Interviewer: The target is the RNA polymerase sigma-E factor from Gammaproteobacteria: MNTAVHPDPQCSLIEDLKRGDSSAYKKAVREYSPGMLAVARFYLDYSSAEEIVQDCWVTVIDAIHKFEGRSGLKTWLHRIVANRCKNKLRSSKREVAIDFSESLEPELANRFNAKGRWDLPPSLKFHESADTLMENEALSDCLDKHLSALPETQRSALMLYEAHQHKSEDVCNILDVSASNLRVLLHRARQKIFLMVEAFQETGEC

The starting nanobody, numbered sequentially, is: DVQLQASGGGSVQAGGSLRLSCVASQNLAWAYIVGWYRQVPGSQRERVALILLGLISYAGSVEGRFTISRDNAKNSIYLQMNNLKPEDSAVYYCRAAGRRSYWGQGTQVTVSS

Designer: Every structure and outcome here is a computed prediction, with no measurement behind it.

Interviewer: What does N27D do in the binder's CDR1?

Designer: It is predicted to be helpful, and this design becomes the incumbent, our best so far. Asparagine hydrogen-bonds to the target's E31 through both side chain and backbone. Aspartate keeps only the backbone bond and puts like charges close together, but gains a salt bridge with target K74, which probably outweighs those costs.

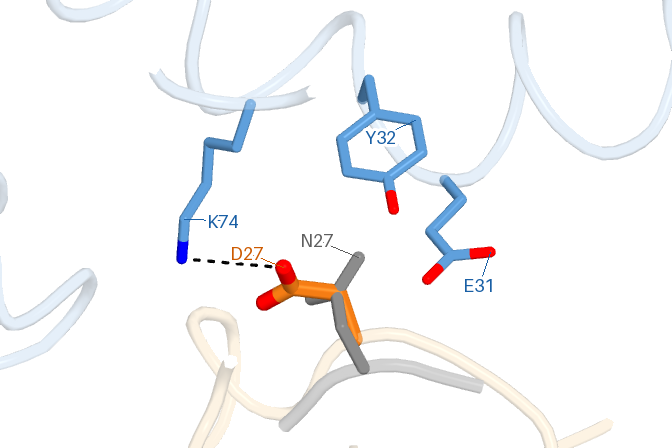
N27D near target E31, Y32 and K74, with the old side chain gray, the new one orange and target residues blue. These views use one predicted model apiece and draw its polar contacts as dashes; the description keeps to bonds found in a majority of the models.

Interviewer: And R99N, in CDR3?

Designer: The modelled interaction gets weaker. Arginine lies against the target's D144 and forms a salt bridge with it, whereas the shorter, neutral asparagine hardly reaches it. Binder Y37 also loses its packing against target N136. The missing charge pair may contribute, and R99 stays.

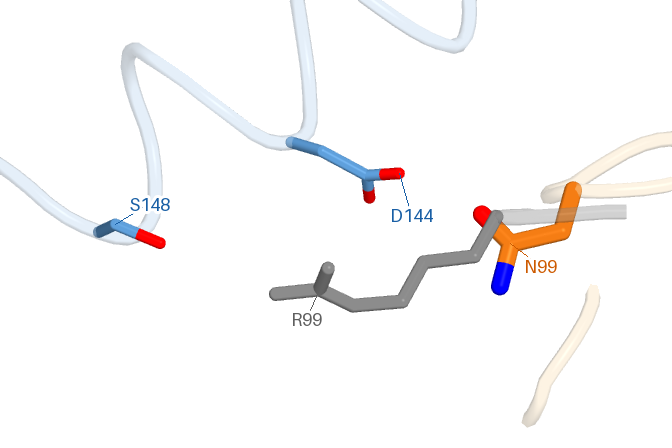
R99N with target D144 and S148.

Interviewer: What about G54L+R99G, in CDR2 and CDR3?

Designer: The calculation strongly disfavors the pair, and gives no reliable bound arrangement. In the incumbent, G54 only grazes target R117 and E162. Leucine adds bulk and restricts the backbone there, while glycine at 99 cannot pair with D144. Either mutation could be responsible.

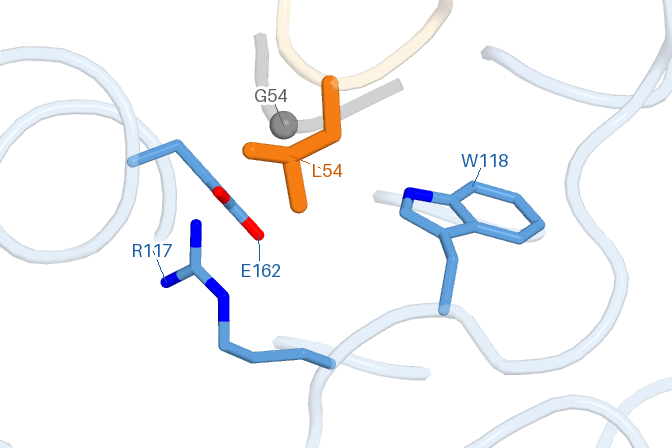
G54L with target R117, W118 and E162.

Interviewer: How does D27I+G54M fare?

Designer: It is expected to be a much weaker binder. Isoleucine touches the target's E31 and Y32, but the K74 salt bridge and the backbone bond to E31 disappear. Methionine reaches target E162, R190 and F194, while binder I33 and R95 lose packing against L143 and N136. The new contacts apparently do not repay the losses, though I cannot separate the mutations.

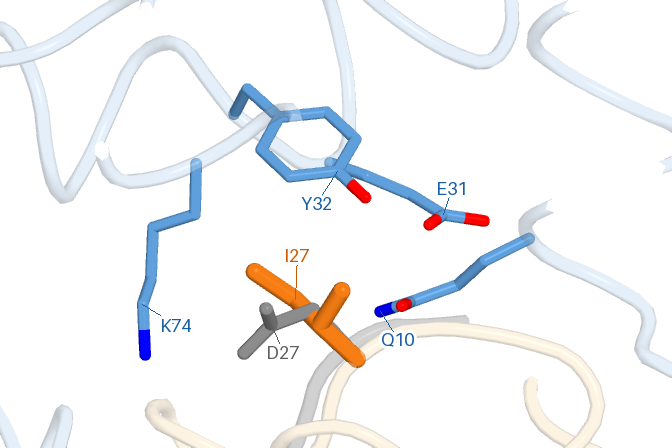
D27I with target Q10, E31, Y32 and K74.

Interviewer: What happens with L53F in CDR2?

Designer: That is predicted to be harmful. Leucine rests against the target's L147 and E162, and phenylalanine keeps both while adding M159. The contacts alone do not explain the result. Perhaps the rigid ring fits this helical surface less comfortably than leucine.

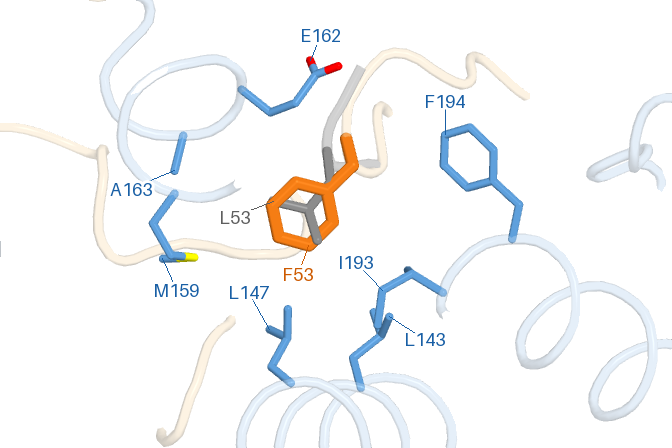
L53F among target residues including L147, M159 and E162.

Interviewer: And Y32M in the binder's CDR1?

Designer: The calculation disfavors it. Tyrosine lies against target L143, D144, L147 and M159, and hydrogen-bonds to D144. Methionine trades M159 for S140 and loses that bond, and binder Y37 and R99 lose some packing too. Tyrosine probably suits this mixed patch because its ring covers hydrophobic residues while its hydroxyl can pair with the acid.

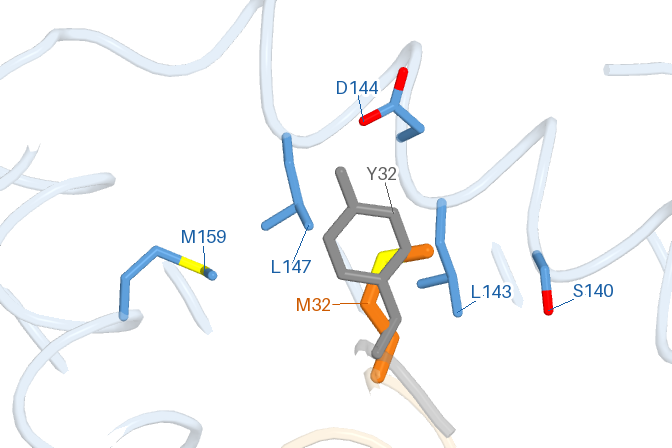
Y32M with target S140, L143, D144, L147 and M159.

Interviewer: What comes of I33V+L53T+Y58E, across CDR1 and CDR2?

Designer: They are predicted to be very harmful together, and the binder's placement becomes uncertain. I33 normally contacts target L139, S140 and L143, and L53 contacts L147 and E162. Valine and threonine offer less hydrophobic surface, while glutamate adds a charge where Y58 just brushes target F126. Poorer packing is plausible, but no mutation can be singled out.

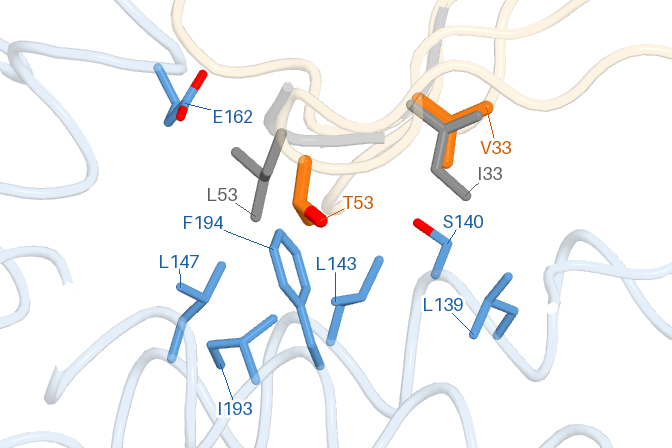
L53T and I33V laid onto the incumbent's pose, near target L139, L143, L147 and E162.

Interviewer: What about R99S+S101Q, both in CDR3?

Designer: This design is expected to be a weaker binder. Serine at 99 gives up the D144 salt bridge. Glutamine at 101 loses serine's hydrogen bond to target E137 and only skims L133. Framework N72 also switches its hydrogen bond from the target's A163 backbone to K74. Either lost CDR3 interaction could matter.

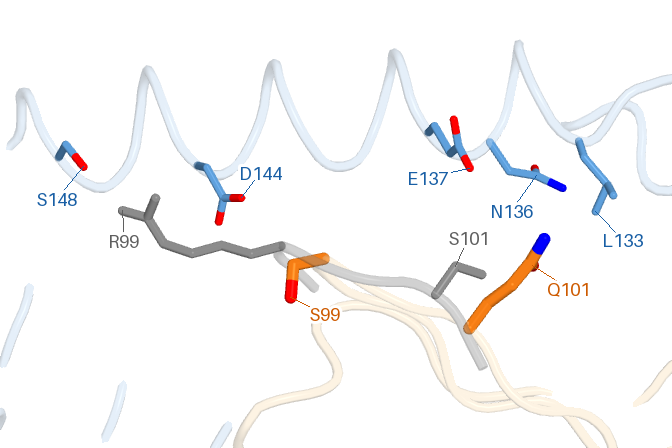
R99S and S101Q with target residues including L133, E137 and D144.

Interviewer: How about D27E+L52F, in CDR1 and CDR2?

Designer: The modelled interaction gets much weaker. Glutamate keeps the K74 salt bridge but loses the backbone bond to E31. Phenylalanine retains leucine's contacts with target L143 and V197 but loses L139. The whole binder shifts, gaining hydrogen bonds through G54 and N72 while I33 and Y37 lose packing. The larger side chains may be unseating it, though their separate effects are unknown.

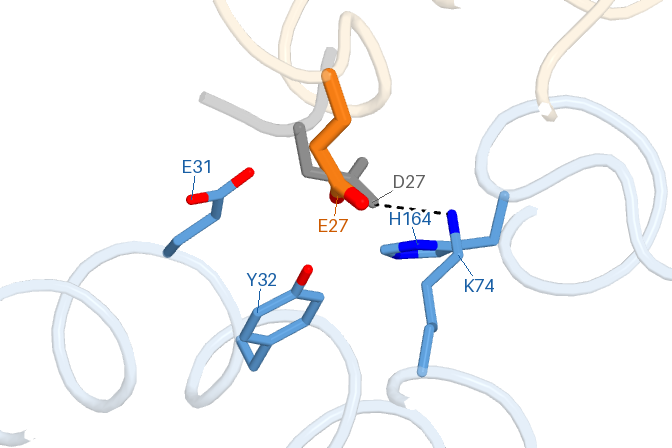
D27E with target E31, Y32, K74 and H164.

Interviewer: And Y58W+A59S+R99Q?

Designer: The combination is predicted to be harmless, with no real gain, so the incumbent stays. In CDR2, tryptophan only brushes the target's loop from S123 to F126, and serine loosens alanine's contact with F126. Glutamine loses the D144 salt bridge, while binder L55 gains contact with target V197. That bridge is thus dispensable in this combination, perhaps because other changes compensate.

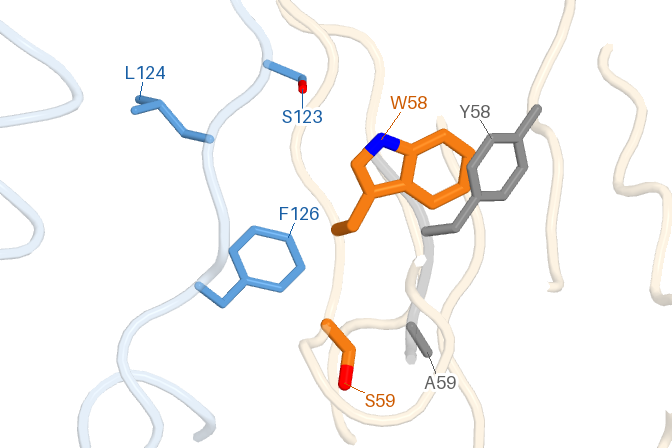
Y58W and A59S beside target S123, L124 and F126.

Interviewer: What does Y32L+L53I+Y58R do to the binder?

Designer: It is heavily disfavored by the calculation, with no dependable placement on the target. Leucine lacks tyrosine's hydroxyl for bonding to D144, isoleucine branches closer to the backbone beside target L147, and arginine adds a charge at the edge. Disrupting the packing at 32 and 53 may be costly, but that remains an inference.

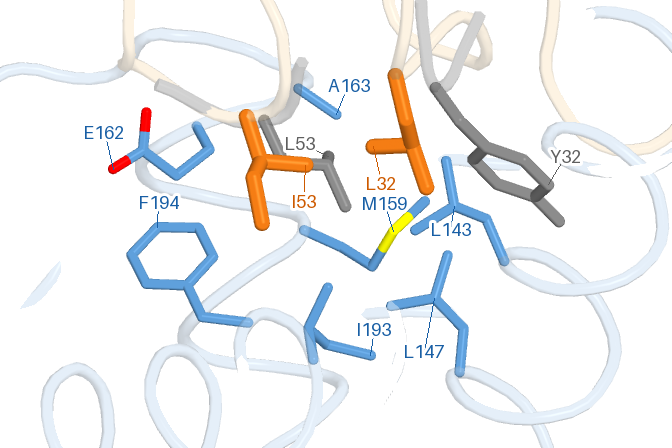
Y32L and L53I with target residues including L143, L147, M159 and E162.

Interviewer: What about L55F+S57G+Y58K, all in CDR2?

Designer: This design is expected to be a stronger binder and becomes the incumbent, retaining D27. Leucine at 55 contacts target W118 and P122, and phenylalanine extends that to L124, R190, I193 and F194. Glycine gives up most of serine's contact with L124, and lysine makes no lasting contact. The ring's reach across a largely hydrophobic patch is the likeliest explanation, although no design tests it alone.

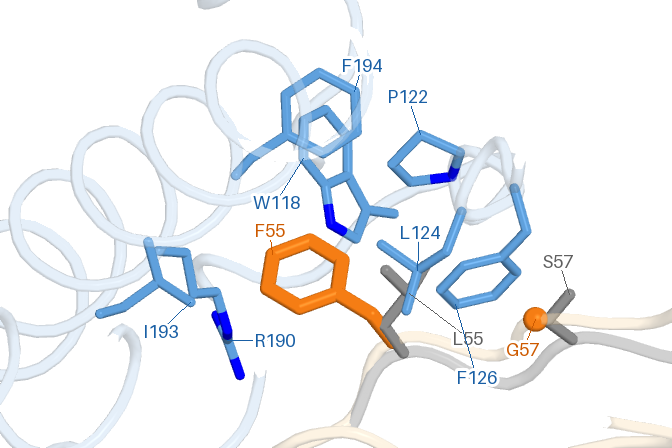
L55F and S57G with target residues including W118, P122, L124, I193 and F194.

Interviewer: And G57R on that background?

Designer: It is predicted to be very harmful. Arginine leans against target L124 and F126, which glycine scarcely meets. However, binder L52 loses L124 and V197, and L53 loses L143, even as G98 gains a backbone bond to S140. A long, charged side chain here seems to disturb the neighboring hydrophobic packing, so G57 stays.

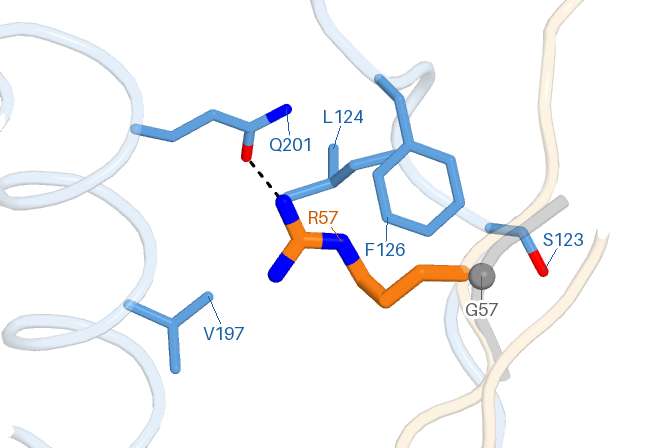
G57R with target S123, L124, F126, V197 and Q201.

Interviewer: How does D27S+G57E+S101E turn out?

Designer: The calculation strongly disfavors it and cannot place the binder with confidence. Serine cannot make the K74 salt bridge, glutamate at 57 brings charge toward hydrophobic L124 and F126, and glutamate at 101 replaces a hydrogen-bond partner of target E137 with a like charge. Each is a plausible liability.

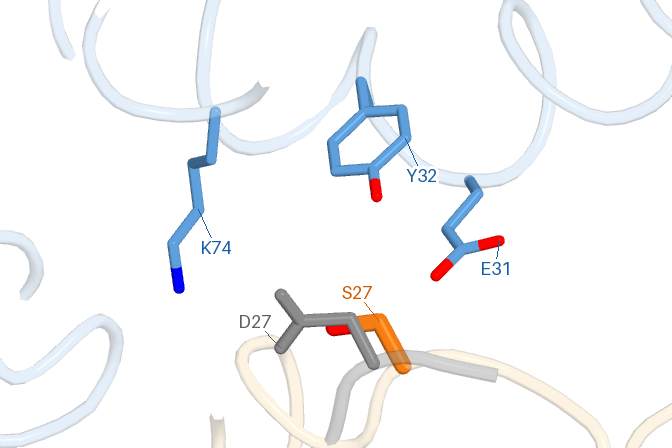
D27S laid onto the incumbent's pose, with target E31, Y32 and K74.

Interviewer: What about W30F+R99K, in CDR1 and CDR3?

Designer: The modelled interaction gets stronger, making this the incumbent. Neither aromatic at 30 holds a steady contact with the target, and lysine preserves arginine's salt bridge to D144. Elsewhere, binder N72 gains hydrogen bonds to target Q165 and the A163 backbone. The mutated residues' own contacts do not explain the gain, and neither can take the credit alone.

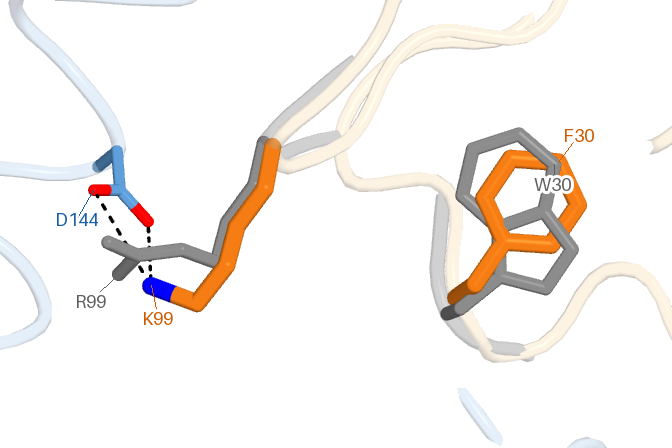
R99K and W30F, with target D144.

Interviewer: Which design is best overall?

Designer: The one carrying N27D+W30F+L55F+S57G+Y58K+R99K. It is expected to be a much stronger binder than the start, and its interface is modelled with confidence. Its sequence is: DVQLQASGGGSVQAGGSLRLSCVASQDLAFAYIVGWYRQVPGSQRERVALILLGFIGKAGSVEGRFTISRDNAKNSIYLQMNNLKPEDSAVYYCRAAGKRSYWGQGTQVTVSS

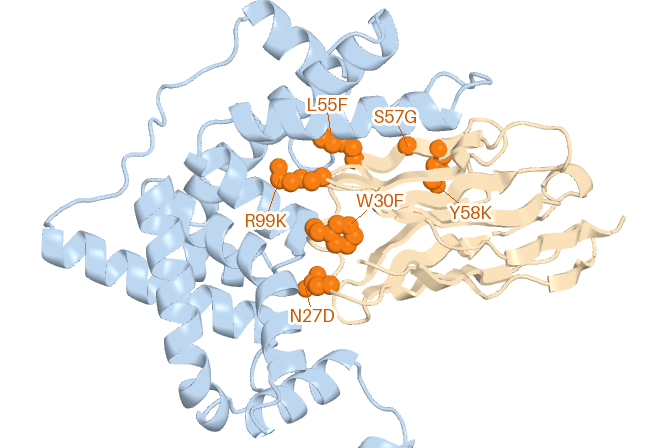
The final complex, with the target pale blue, the binder pale orange and side chains that differ from the start as orange spheres.

Interviewer: What does this target want from a binder?

Designer: The predictions favor well-fitted hydrophobic side chains against its helices. Binder Y32, I33, L52 and L53 cover the surface around target L139, L143 and L147, with tyrosine also bonding to D144. The favored designs add an aromatic ring at binder 55, spanning target P122, L124, I193 and F194, with a small residue at 57.

Around that core, the predictions favor aspartate at binder 27 for target K74, and lysine or arginine at 99 for D144, although one combination manages without that charge. The best design also keeps binder S101 and R95 paired with target E137, and framework N72 bonded to A163 and Q165.

They argue against methionine at binder 32, phenylalanine at 53 and arginine at 57. Bulk at 52 or 54 and an acid at 101 are also suspect, though seen only alongside other mutations. On this surface, an added contact is a poor guide unless the surrounding packing and polar pairings survive.